# Designing a minibinder for a Vallitalea transcriptional repressor

The target is a transcriptional repressor from Vallitalea.

Target sequence: MDFNKVIDLLKNSGYKLTNQRKIIIEALYHSDKPISMEEWLLLTKDKNPGINLSTIYRNIDVLEDLGLLEKIRPKDDSIKYTLNLMENHSHFLICKRCGKAEAIECCLSKEFKKVIEDKEFDLIEHNLELYGYCKECHNELDKK

Starting binder: GPTIDERLAIAYEGREKFPDEDIEELFKIFNEAYDEYMELSGEEFNRKYDEFIERNRERIDELFDRIERKVAAQ

All structures and binding effects described here are computed predictions, not measurements.

## The binder's first two helices

Step 1 makes the binder changes D5S, Y12W and Y34E. D5 touches target L53 and hydrogen-bonds to its backbone, Y12 meets target Y57 and K71, and Y34 rests against target T55 and R58. With these in place, predicted binding falls sharply. The binder cannot be placed reliably, so no contact identifies the cause.

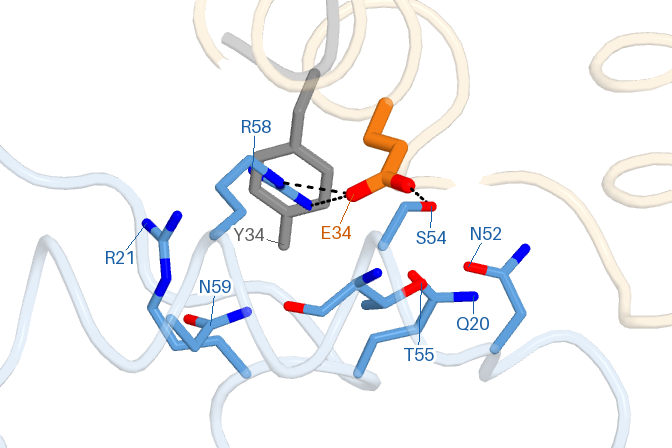
Y34E near target T55 and R58, with the old side chain gray, the new one orange and target residues blue. In every panel, a dashed line is a polar contact in that particular model; some don't hold up in repeat predictions, and the text doesn't count them.

Step 2 returns to the starting design with E16H, F27M and E39Q. E16 forms salt bridges with target K71 and R73, F27 leans on target Y57, and E39 pairs with target K16. Predicted affinity stands far below that of the start. The pose is uncertain, but removing acids that face basic residues is a plausible cost.

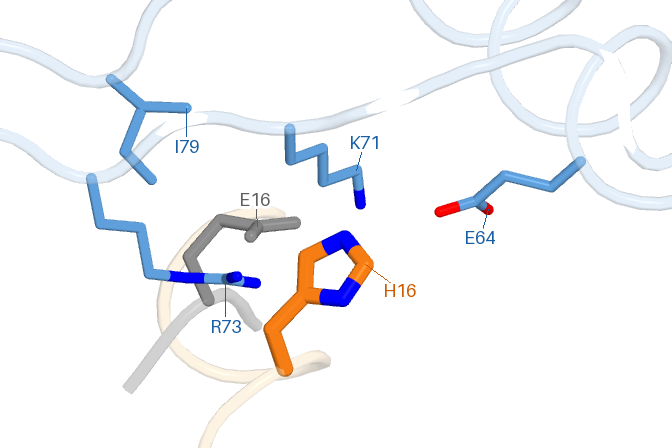
E16H near target K71, R73 and I79.

Step 3 combines D5L, L8R and E16S, replacing residues that contact target L53, S54 and the K71/R73 pair, respectively. The combination seems highly unfavorable to modelled binding. No dependable structure emerges, and the missing E16 charge is only one possible explanation.

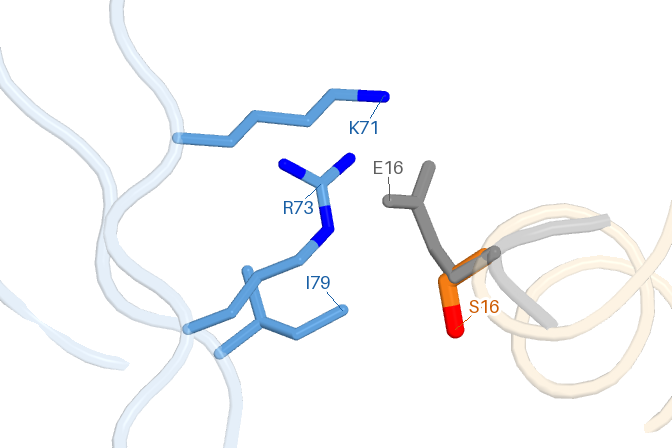
E16S laid onto the earlier design's pose, near target K71, R73 and I79.

Step 4 tries F27Q, Y34W and E39D, where the original residues meet target Y57, T55/R58 and K16, respectively. With these in place, expected binding falls. The binder's placement is unresolved, so the effects of polarity, ring size and a shorter acid cannot be separated.

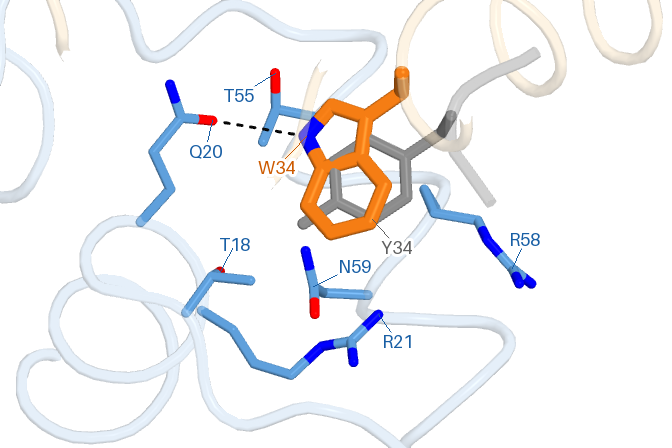
Y34W near target T55 and R58.

## Around target L53, S54 and Y57

Step 5 makes L8Y alone, at a first-helix leucine lying against target S54. Computed affinity stands below that of the start. The tyrosine reaches target Y57 as well as S54, but binder F27 loses target Y57, binder N31 loses target R58, and binder Y12 switches its hydrogen bond from target K71 to D61. The larger ring probably wins its contact by disturbing its neighbors.

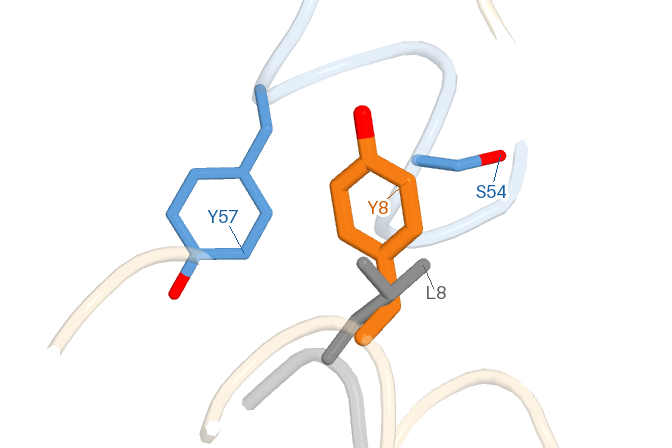
L8Y beside target S54 and Y57.

Step 6 isolates D5S, replacing the aspartate that bonds to the backbone of target L53. The change seems inconsequential for predicted binding and is not kept. Serine still touches L53 without the hydrogen bond, and binder F45 gains contact with target T55. That bond appears dispensable, and D5S alone does not explain step 1.

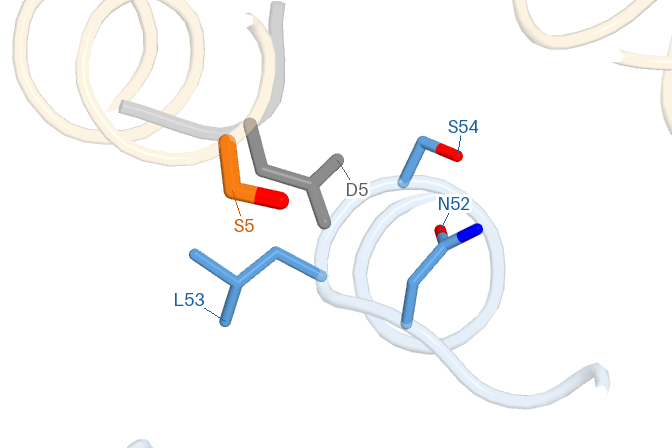
D5S beside target N52, L53 and S54.

Step 7 joins D5S to Y12K and D35G. D5 contacts target L53, Y12 meets target Y57 and K71, and D35 forms a salt bridge with target R58. With this set in place, modelled binding drops steeply, leaving the start as the best design so far. There is no trustworthy pose, though lysine could repel target K71, and glycine removes an acid and may loosen the second helix.

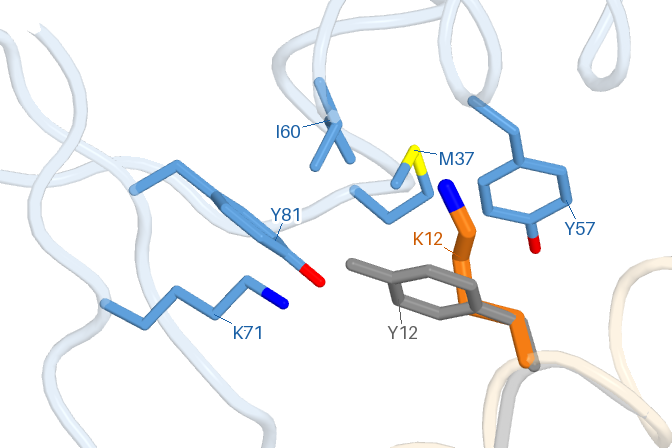
Y12K laid onto the earlier design's pose, near target Y57, I60 and K71.

## The binder's loop and the salt bridges

Step 8 makes M38Q in the loop after the second helix, where methionine touches target T18. Predicted affinity stands above that of the start, and M38Q is carried forward. Glutamine keeps that contact, reaches target K16 and hydrogen-bonds to target R21. An amide likely suits this polar patch better than a greasy side chain.

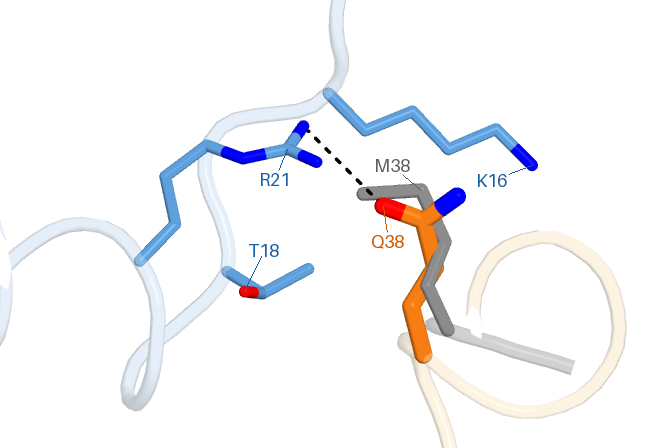
M38Q beside target K16, T18 and R21.

Step 9 adds R15K and E39W. R15, on the first helix, pairs with target D61, and E39, in the loop, with target K16. In the best design so far, these seem strongly unfavorable to computed binding. The new lysine keeps the D61 bridge, while tryptophan lies against target K16 and T18 with no charge to offer, and binder Q38 loses its K16 contact. E39W is the likelier cause, although it is not tested alone.

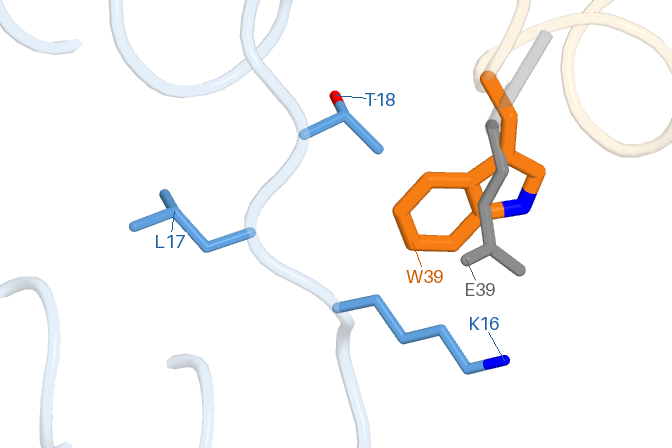
E39W beside target K16, L17 and T18.

Step 10 makes only E16W, at the glutamate that bridges target K71 and R73 and touches I79. With E16W in place, predicted binding falls a long way. Tryptophan merely grazes target R73 and E125, and a new hydrogen bond from binder N46 to the backbone of target P49 does not compensate. This basic site appears to need charge more than bulk.

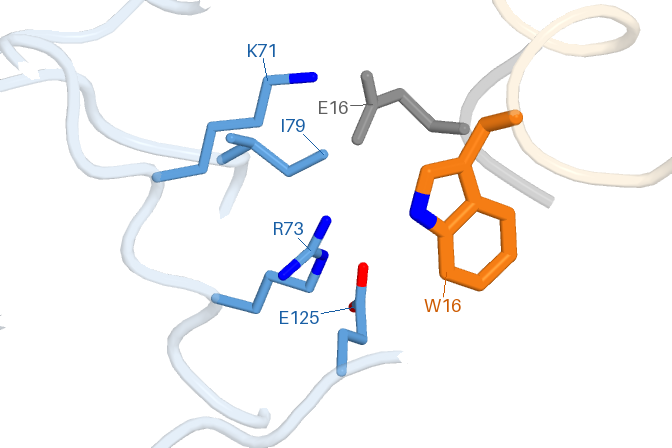
E16W near target K71, R73, I79 and E125.

Step 11 combines E16A, N31Q and D35N. E16 pairs with target K71 and R73, N31 touches target R58 and hydrogen-bonds to D61, and D35 pairs with target R58. Expected affinity is far below that of the best design so far. No pose is credible, but neutralizing both acids plausibly weakens the attraction.

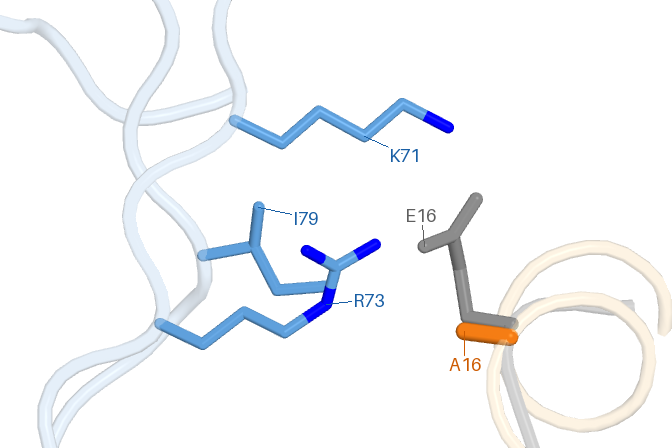
E16A laid onto the earlier design's pose, near target K71, R73 and I79.

## Along the target helix from L53 to D61

Step 12 introduces Y34T, Y49H and E58K. Y34 rests on target T55 and R58. On the binder's third helix, Y49 touches target N52 and hydrogen-bonds to S54, while E58 has no lasting target contact. The set seems favorable to predicted binding, and all three changes are kept. Threonine only brushes the target, histidine preserves the S54 bond, and lysine has no steady partner. Binder F45 now settles against target Q20 and T55, so smaller side chains may let it approach, though no single change can be credited.

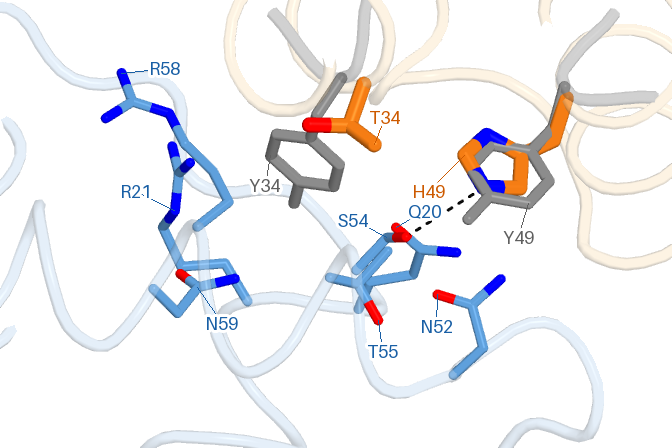
Y34T and Y49H near target Q20, S54, T55 and R58.

Step 13 tries D5L, E16Q and N31M, at residues contacting target L53, K71/R73/I79 and R58/D61, respectively. With these in place, computed binding drops heavily. The pose is too uncertain to read. Glutamine resembles glutamate without its charge, and methionine lacks asparagine's hydrogen-bond donor, so either loss could contribute.

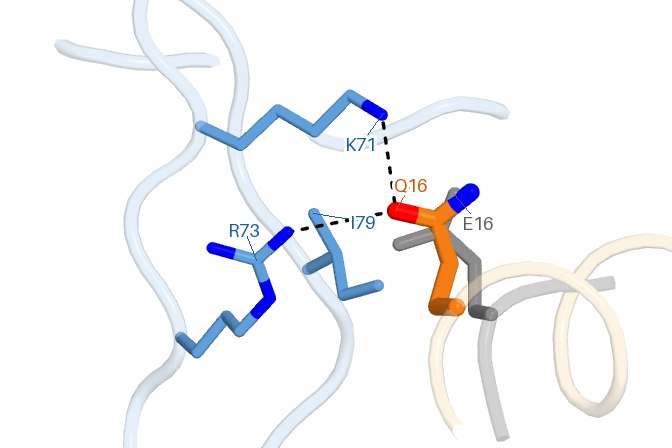
E16Q near target K71, R73 and I79.

Step 14 makes D5N and V71L. D5 touches target L53, and binder V71, on the third helix, has no stable target contact. Modelled affinity stands about level with that of the best design so far, and neither change is kept. Asparagine retains L53, and leucine finds no partner. Binder F30 gains packing with target S54, and binder T34 with target T55 and R58, so added contacts need not improve a prediction.

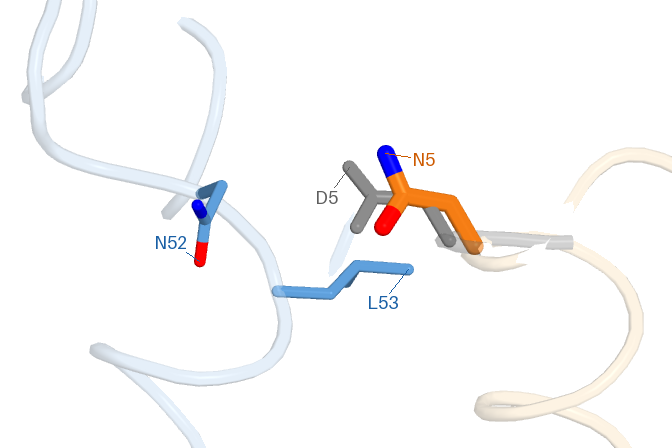
D5N beside target N52 and L53.

Step 15 combines D5V, D35N and G42L. D5 meets target L53, D35 bridges to target R58, and G42, on the third helix, skims target N48 and G50. Together they seem very unfavorable to expected binding. No reliable pose results. The lost charge may matter, or leucine may crowd the target loop, and valine's role is unknown.

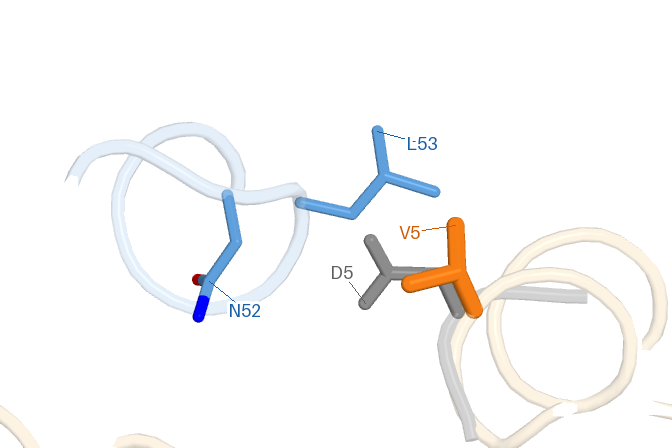
D5V laid onto the earlier design's pose, near target N52 and L53.

Step 16 makes Y12W and F52Y. Y12 lies against target Y57 and hydrogen-bonds to K71, while binder F52, on the third helix, makes no consistent target contact. With both in place, predicted binding rises, and both are carried forward. Tryptophan gives up the hydrogen bond but covers target Y57 and I60, and the new tyrosine has no steady target partner. Binder F30 and T34 gain the same packing as in step 14. Broader hydrophobic contact is a reasonable explanation, though F52Y may contribute. Y12W also appears in step 1, so its effect may depend on, or be masked by, the changes around it.

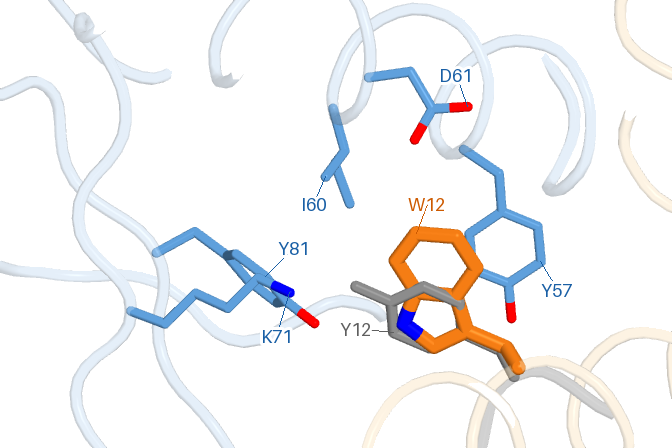
Y12W near target Y57, I60 and K71.

Step 17 introduces N31F, Q38F and N46E. N31 touches target R58 and bonds to D61, Q38 now contacts target K16 and T18, and N46 bonds to the backbone of target P49. Predicted affinity stands far below that of the best design so far, and the set is dropped. F31 lies against target Y57, R58 and D61 without the hydrogen bond, F38 keeps only target T18, and E46 hardly reaches target P49 and G50. Binder E16 also comes close to the like charge of target E64. Lost polar contacts and repulsion may share the blame.

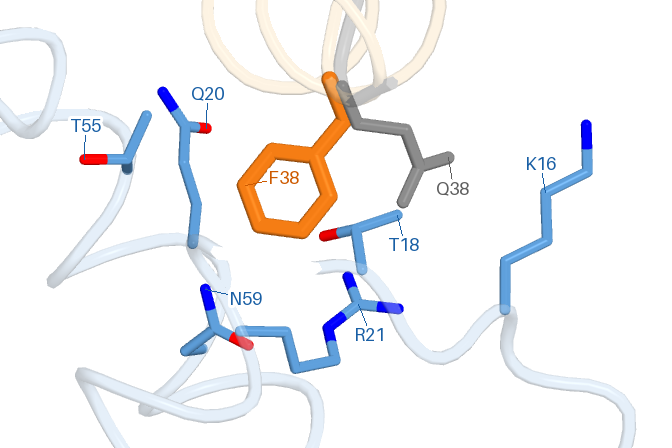
Q38F near target K16, T18 and R21.

## The whole interface

The best design overall carries Y12W, Y34T, M38Q, Y49H, F52Y and E58K, and is predicted to bind far better than the start.

Its sequence: GPTIDERLAIAWEGREKFPDEDIEELFKIFNEATDEYQELSGEEFNRKHDEYIERNRKRIDELFDRIERKVAAQ

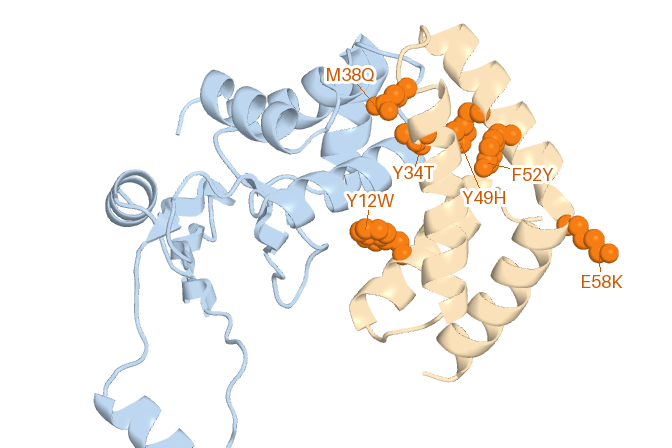
The final complex, with the target pale blue, the binder pale orange and side chains that differ from the start as orange spheres.

The predictions favor a binder that matches the target's charges. The clearest case is glutamate at binder position 16, facing target K71 and R73. Acids at 35 and 39, facing target R58 and K16, also look useful, although that evidence comes from combined changes. Binder R15 supplies a positive partner for target D61.

For packing, the favored design has aromatics at binder positions 12 and 27 against target Y57, at 30 against target S54, and at 45 against target Q20 and T55, with a small threonine at 34. Its polar contacts come from amides at 31, 38 and 46 and histidine at 49. Binder position 5 tolerates serine or asparagine. The predictions argue against removing the paired acids, enlarging binder L8 to tyrosine, or trading polar contacts at 16, 31, 38 and 39 for bulky rings.